Interviewer: The target is galactosamine-6-phosphate isomerase from a Chitinophagaceae bacterium, possibly just one domain: MLLAGVLISDLDNFSRNKVYVDTLEEYGKKILSKYQQRIRDVAALDFKRVVFLGSGALKGIARESQLKVQELTDGQVVCKYDSFLGLRHGPKAVIDKSTIVVYLFSRDSYVNQYEMDLVRSINGQKERMYEIGIGEAIKNKDKINLDLSIEVSSLNNIPEEYFAVCSVLPAQMLGLYKSIDLGLSPDSPSVNNTINRVVKGVNIYPYK

The starting binder is a nanobody, numbered sequentially rather than by an antibody scheme: EVQLVESGGGLVQAGGSLRLSCVASGINASTDFMAWYRQPPGNERDWVATISPSDTEYADSVKGRFTVSRDNAKNTLYLQMNSLEPEDTATYYCWDISKLIWGQGTLVTVSS

Predicted complex (target, then binder):
């Protein structure tokens, strides 16, 4: 009885690991399928800076996003990250008409209300080139202005760990396409091969 | 050789219907993520719809009017387009996302 219970628990862990990988691949392919061209178009804009914002655990994703774009563009695009609260209280001069702002929206509706307050403040007061929102489902879109809304899952609630990993994918795509537009290679001669690695593997490493 | 071939495009009046086909050859696409894109004249490609093994998703501009389906026995992806509008005029492409293969496109012209 007890040994069977332990074995069933071990089998459930294996099943969960397979479901985890399959679910990440599914969400990644959906993001790629829906947003590839829009992100390609954004990469063609003449931006010099990207600012990534995220609350709580999403601040870590904002940092990862910043590192991916800065590395892929060989530092030619200056990237910064902060929390929503950190930006509100810090120097706002970093956002200008050559800047793309990327908001990583919290799934917590209480936190999200404060995030939306900052977005509205930026919408009304700051010059910037382009504003991107990323979230599982971006609520209250009619109350803010975004140039691009990337919704990771509009129909299903995904576990937080999957949401976090999928939220990095748009930055990786943006950095890849911008790298190509800047003429950075020989390690990225095929955009399709790089995208395929993203879709099939949950990790993306720059080719060195 | 591996390819996707779209067909079924043509001229149709507003309010009409067309069914596009995308035949895969040299691969088994039955469990692949597949998408339809369209490129209006002089514009960039726009996402239309995605079909996965589990579900389908549609751009807001076509939801309720377009339906994606597939016939695995024929290795074929379909796009049923109803209530066509002049804004639907475009070259329609099928894309195998899992294998990163694009078709050559089929032109749909919707006249008013």
């Amino acid at each position: 009885m007890l040994l069977a219970g332990v074995l069933i628990s071990d089998l459930d862990n294996f099943s969960r690991n397979k479901v985890y990988v399959d679910t990440l691949e599914e969400y990644g392919k959906k993001i790629l399928s829906k947003y590839q061209q829009r992100i390609r178009d954004v990469a063609a804009l003449d931006f010099k800076r990207v600012v990534f914002l995220g609350s709580g655990a999403l601040k870590g994703i904002a940092r990862e996003s910043q590192l991916k774009v800065q590395e892929l563009t060989d530092g030619q695009v200056v990237c910064k990250y902060d929390s929503f609260l950190g930006l509100r209280h810090g120097p706002k001069a970093v956002i200008d008409k050559s800047t793309i702002v990327v908001y990583l929206f919290s799934r917590d509706s209480y936190v999200n209300q404060y995030e939306m307050d900052l977005v509205r403040s930026i919408n009304g007061q700051k010059e910037r080139m382009y504003e991107i929102g990323i979230g599982e489902a971006i609520k209250n879109k009619d109350k803010i202005n975004l140039d691009l809304s990337i919704e990771v899952s509009s129909l299903n609630n995904i576990p937080e760990e999957y949401f976090a990993v999928c939220s990095v994918l748009p930055a990786q795509m943006l950095g890849l396409y911008k790298s190509i537009d800047l003429g950075l290679s020989p390690d990225s001669p095929s955009v399709n091969n790089t995208i395929n690695r993203v879709v099939k593997g949950v990790n993306i490493y720059p080719y060195k | 050789e591996v390819q996707l071939v779209e067909s079924g495009g043509g001229l149709v009046q507003a309010g009409g219907s067309l069914r596009l086909s995308c035949v895969a050859s040299g691969i088994n696409a039955s469990t692949d993520f597949m998408a339809w894109y369209r490129q209006p004249p002089g514009n960039e490609r726009d996402w239309v719809a995605t079909i996965s093994p589990s579900d389908t998703e549609y751009a807001d501009s076509v939801k309720g009017r377009f339906t994606v389906s597939r016939d695995n026995a024929k290795n074929t992806l379909y796009l049923q387009m109803n209530s066509l509008e002049p804004e639907d005029t475009a070259t329609y492409y099928c894309w195998d996302i899992s294998k990163l293969i694009w078709g050559q496109g089929t032109l749909v012209t919707v006249s008013s």

How does it sit?

Designer: Against a helical stretch of the target. Binder F33 rests on target E26 and K29, while W95 and I97 in CDR3 cover L32, S33 and Q36. In CDR2, S54 hydrogen-bonds to E26, and D55 and E57 form salt bridges with K30 and K34. Binder Y37 and T50 hydrogen-bond to target S33, and W47 lies against K34. All structures and outcomes here are computed, not measured.

Interviewer: What does the binder mutation E57A do?

Designer: The mutant is a far poorer predicted binder, with no reliable pose. Alanine cannot keep the salt bridge to target K34, which suggests that this charge pair helps anchor CDR2.

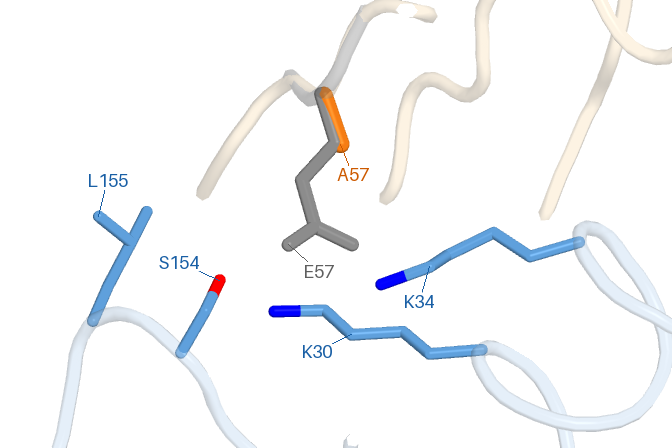
E57A overlaid on the baseline pose near target K30, K34 and S154, with the old side chain gray, the new one orange and target residues blue. These views use one predicted model apiece and draw its polar contacts as dashes; the description keeps to bonds found in a majority of the models.

Interviewer: And F33Y, in CDR1?

Designer: The modelled interaction gets much weaker. Phenylalanine lies against target E26 and K29; tyrosine adds only a hydroxyl, yet the binder's placement becomes uncertain. The contacts don't explain why.

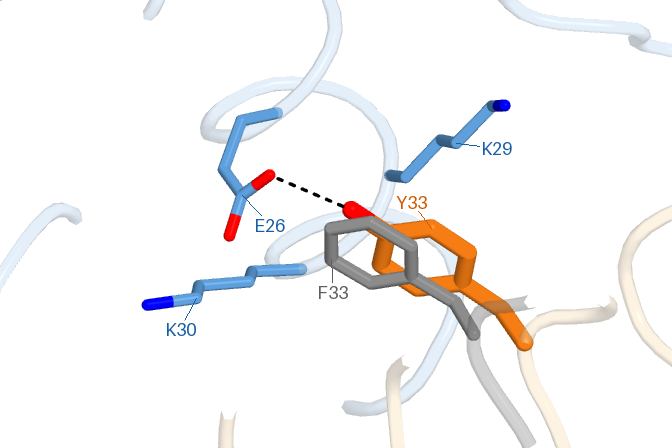
F33Y beside target E26, K29 and K30.

Interviewer: What about D55T, W95T and S98L together?

Designer: That mutant is expected to be a much weaker binder and has no dependable pose. It gives up the salt bridge to target K30 and the large ring covering L32 and Q36, and enlarges a serine that grazes K29. Any of these could be responsible.

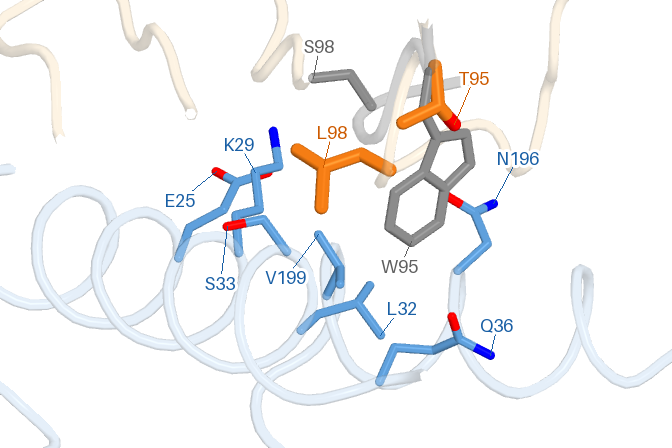
S98L and W95T overlaid on the baseline pose near target K29, L32, S33 and Q36.

Interviewer: How does M34V in CDR1 fare?

Designer: It is superior by the score and becomes the baseline. Neither residue makes steady contact with the target, so the effect is presumably indirect, perhaps through how the loop is supported.

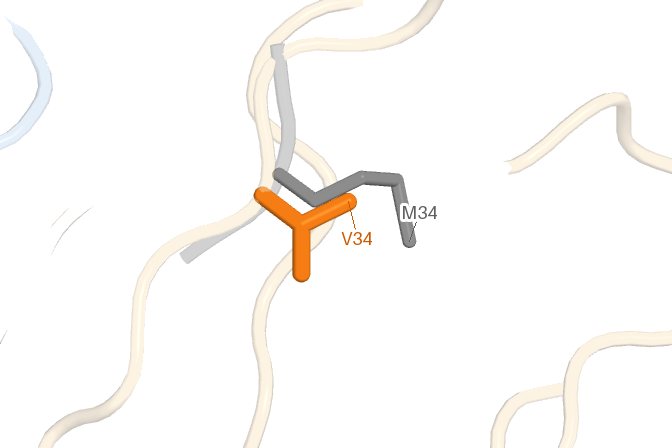
M34V, with no target residue close enough to draw.

Interviewer: Suppose E57R and S98L are added to that.

Designer: The result is a far poorer predicted binder, without a trustworthy pose. In this baseline, binder E57 hydrogen-bonds to target S154, and S98 to K29. Arginine brings positive charge near target lysines, and leucine lacks serine's hydroxyl, but their effects can't be separated.

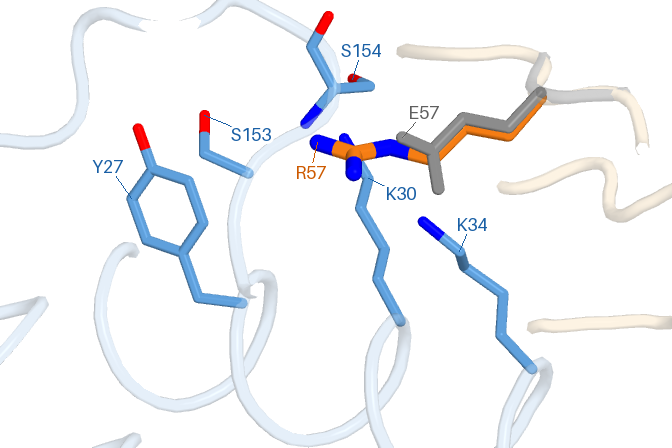
E57R overlaid on the baseline pose near target K30, K34 and S154.

Interviewer: And F33Y paired with K99S in CDR3?

Designer: The modelled interaction gets stronger, and both mutations carry forward. Tyrosine touches only target K29, where phenylalanine also reached E26 and K30. Binder Y37 picks up target Q37, W95 picks up S33, and I97 shifts from S33 to K29. Position 99 has no steady contact either way. Since F33Y failed in the starting design, its effect seems to depend on the surrounding sequence.

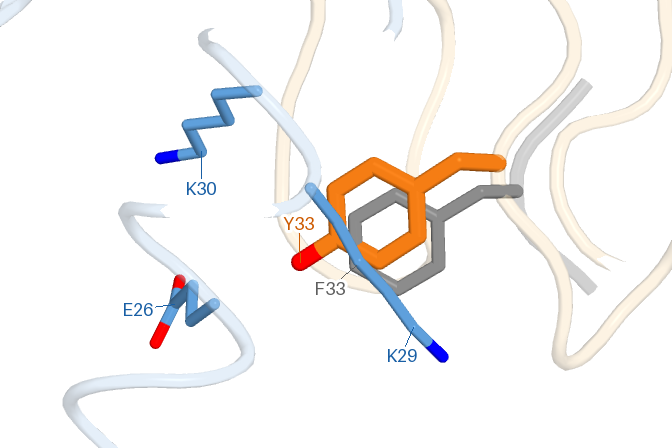
F33Y with target E26, K29 and K30.

Interviewer: What happens on reverting with Y33F alone?

Designer: It is inferior by the score, so tyrosine stays. Phenylalanine regains target E26 and K30, and binder I97 regains S33, yet this background prefers tyrosine. Touching more residues doesn't guarantee a better prediction.

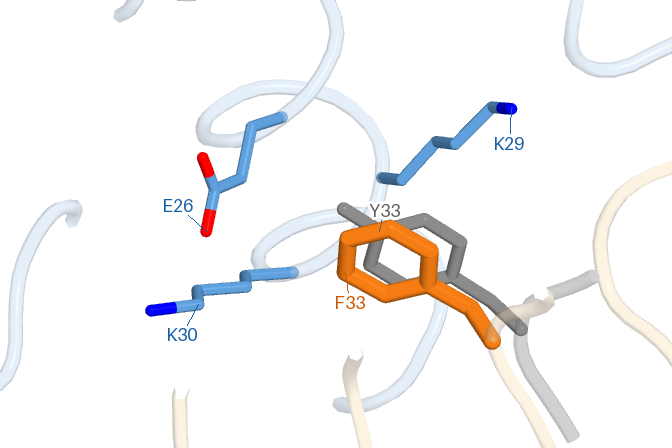
Y33F next to target E26, K29 and K30.

Interviewer: What about Y33R?

Designer: This one is expected to be a much weaker binder, and no clear pose emerges. A flat ring against target K29 gives way to a flexible positive chain, which that lysine may repel.

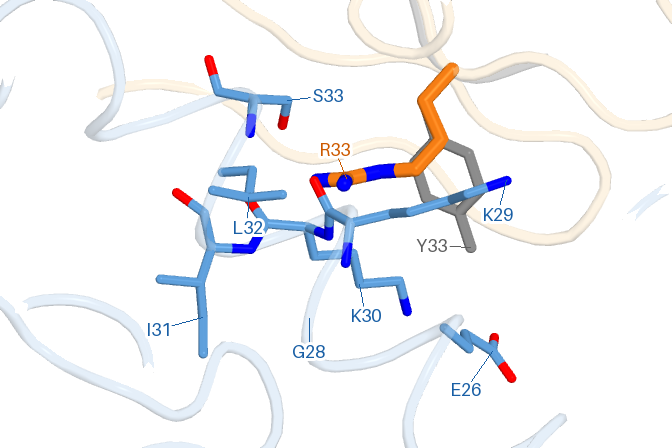
Y33R overlaid on the baseline pose near target E26, K29 and K30.

Interviewer: And S98G in CDR3?

Designer: The modelled interaction gets far weaker. Neither residue contacts the target steadily here, so the interface offers no explanation. Glycine might make the loop too flexible.

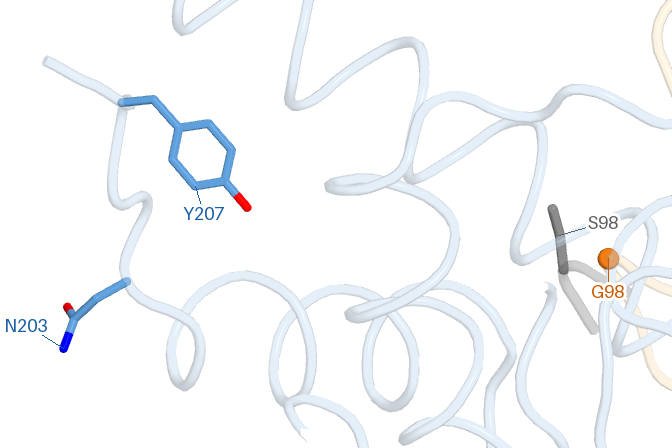
S98G with target N203 and Y207.

Interviewer: How do S54A, D55N and S98E do together?

Designer: The mutant is greatly inferior by the score, and its position is unresolved. Alanine cannot keep serine's hydrogen bond to target E26, and neutral asparagine cannot form the salt bridge to K30. Those losses are plausible causes, though the new charge at binder position 98 may contribute.

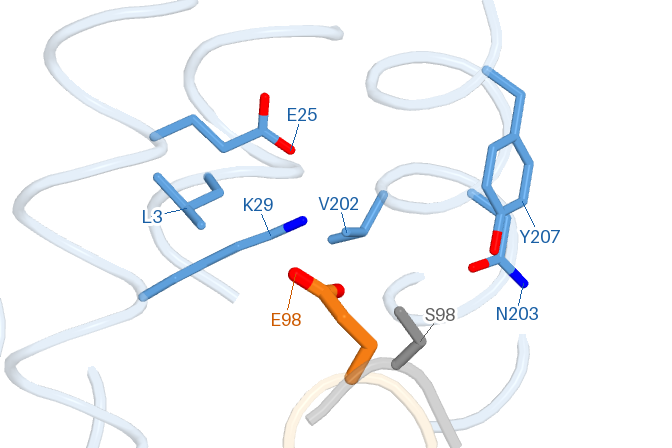
S98E overlaid on the baseline pose near target E25, K29 and N203.

Interviewer: What does Y33D do?

Designer: It gives a much poorer predicted binder, again lacking a reliable pose. Aspartate might seem to suit target K29, but it is short and sits near acidic E26. With both charges failing, I infer that this spot favors an aromatic surface.

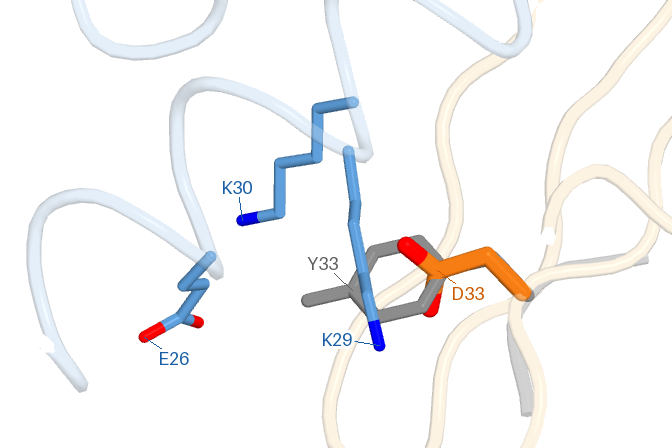
Y33D overlaid on the baseline pose near target E26, K29 and K30.

Interviewer: And the combination of T31I, Y33F and I97V?

Designer: That is expected to be a stronger binder, and it becomes the baseline. Binder F33 spans target E26, K29 and K30, the smaller V97 touches both K29 and S33, and position 31 still has no steady contact. Binder S54 adds hydrogen bonds to E26 and K30, and W95 gains L32, while Y37 loses Q37. Y33F alone was unfavorable, so its companions probably matter, but neither can be singled out.

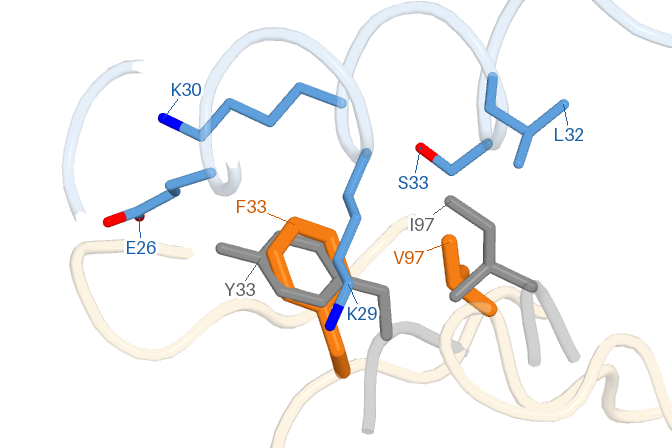
Y33F and I97V against target E26, K29, K30, L32 and S33.

Interviewer: What about P53G with S54D in CDR2?

Designer: The modelled interaction gets much weaker, leaving no convincing pose. Binder S54 hydrogen-bonds to target E26 and K30, and aspartate would put a negative charge beside E26. Proline only brushes E26, but swapping it for glycine could also loosen the loop.

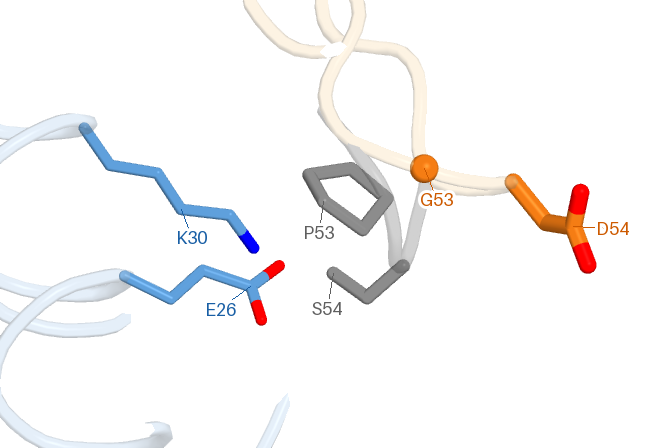
S54D and P53G overlaid on the baseline pose near target E26 and K30.

Interviewer: How does L100F in CDR3 turn out?

Designer: It is a better predicted binder and carries forward. Leucine scarcely reaches target L32, whereas phenylalanine packs against L32, M173, P189 and S190. The larger ring probably fills a mostly nonpolar patch beside the helix. Binder Y37 also regains Q37.

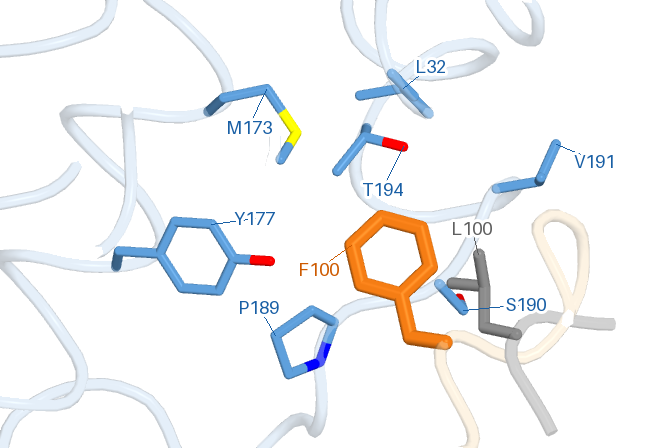
L100F near target L32, M173, P189 and S190.

Interviewer: And S52Y with E57D?

Designer: The mutant is far inferior by the score. Tyrosine packs against target K30, which serine only skimmed, and aspartate keeps the salt bridge to K34, but binder S54 loses its hydrogen bond to K30. The ring may crowd that lysine, or the shorter acid may pull CDR2 out of place.

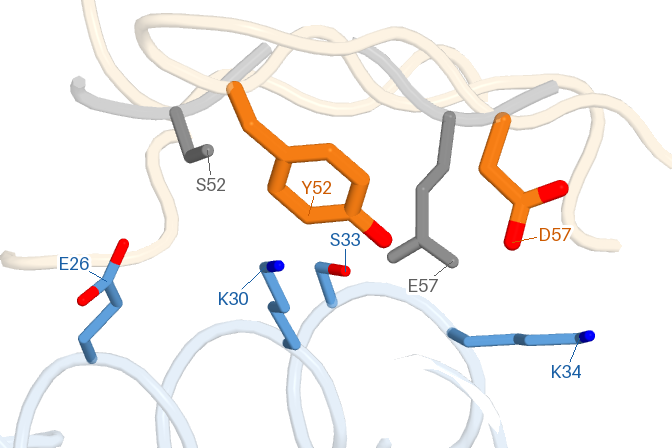
E57D and S52Y near target E26, K30, S33 and K34.

Interviewer: Which design is best overall?

Designer: The one carrying T31I, M34V, I97V, K99S and L100F. It is expected to be a much stronger binder than the start, with a confidently predicted interface: EVQLVESGGGLVQAGGSLRLSCVASGINASIDFVAWYRQPPGNERDWVATISPSDTEYADSVKGRFTVSRDNAKNTLYLQMNSLEPEDTATYYCWDVSSFIWGQGTLVTVSS

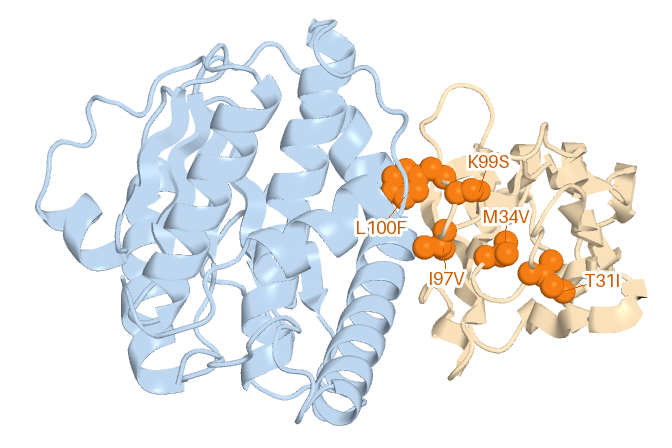
The final complex, target pale blue and binder pale orange, with side chains that differ from the start as orange spheres.

Interviewer: So what does this target want from a binder?

Designer: The predictions favor an aromatic residue at binder position 33 against target K29, with phenylalanine or tyrosine depending on context. They favor nonpolar CDR3 packing, with W95 and V97 along the helix and F100 reaching L32, M173 and P189. In CDR2, the best design keeps S54 for hydrogen bonds to target E26 and K30, and acidic D55 and E57 for K30 and K34. Binder Y37, W47 and T50 hold target S33 and K34, and valine is preferred to methionine at binder position 34.

The predictions disfavor a charge at binder position 33, alanine at 57 and glycine at 98. Changing S54 or D55, or adding bulk at 52, also looks risky, though those mutations only appear in combinations.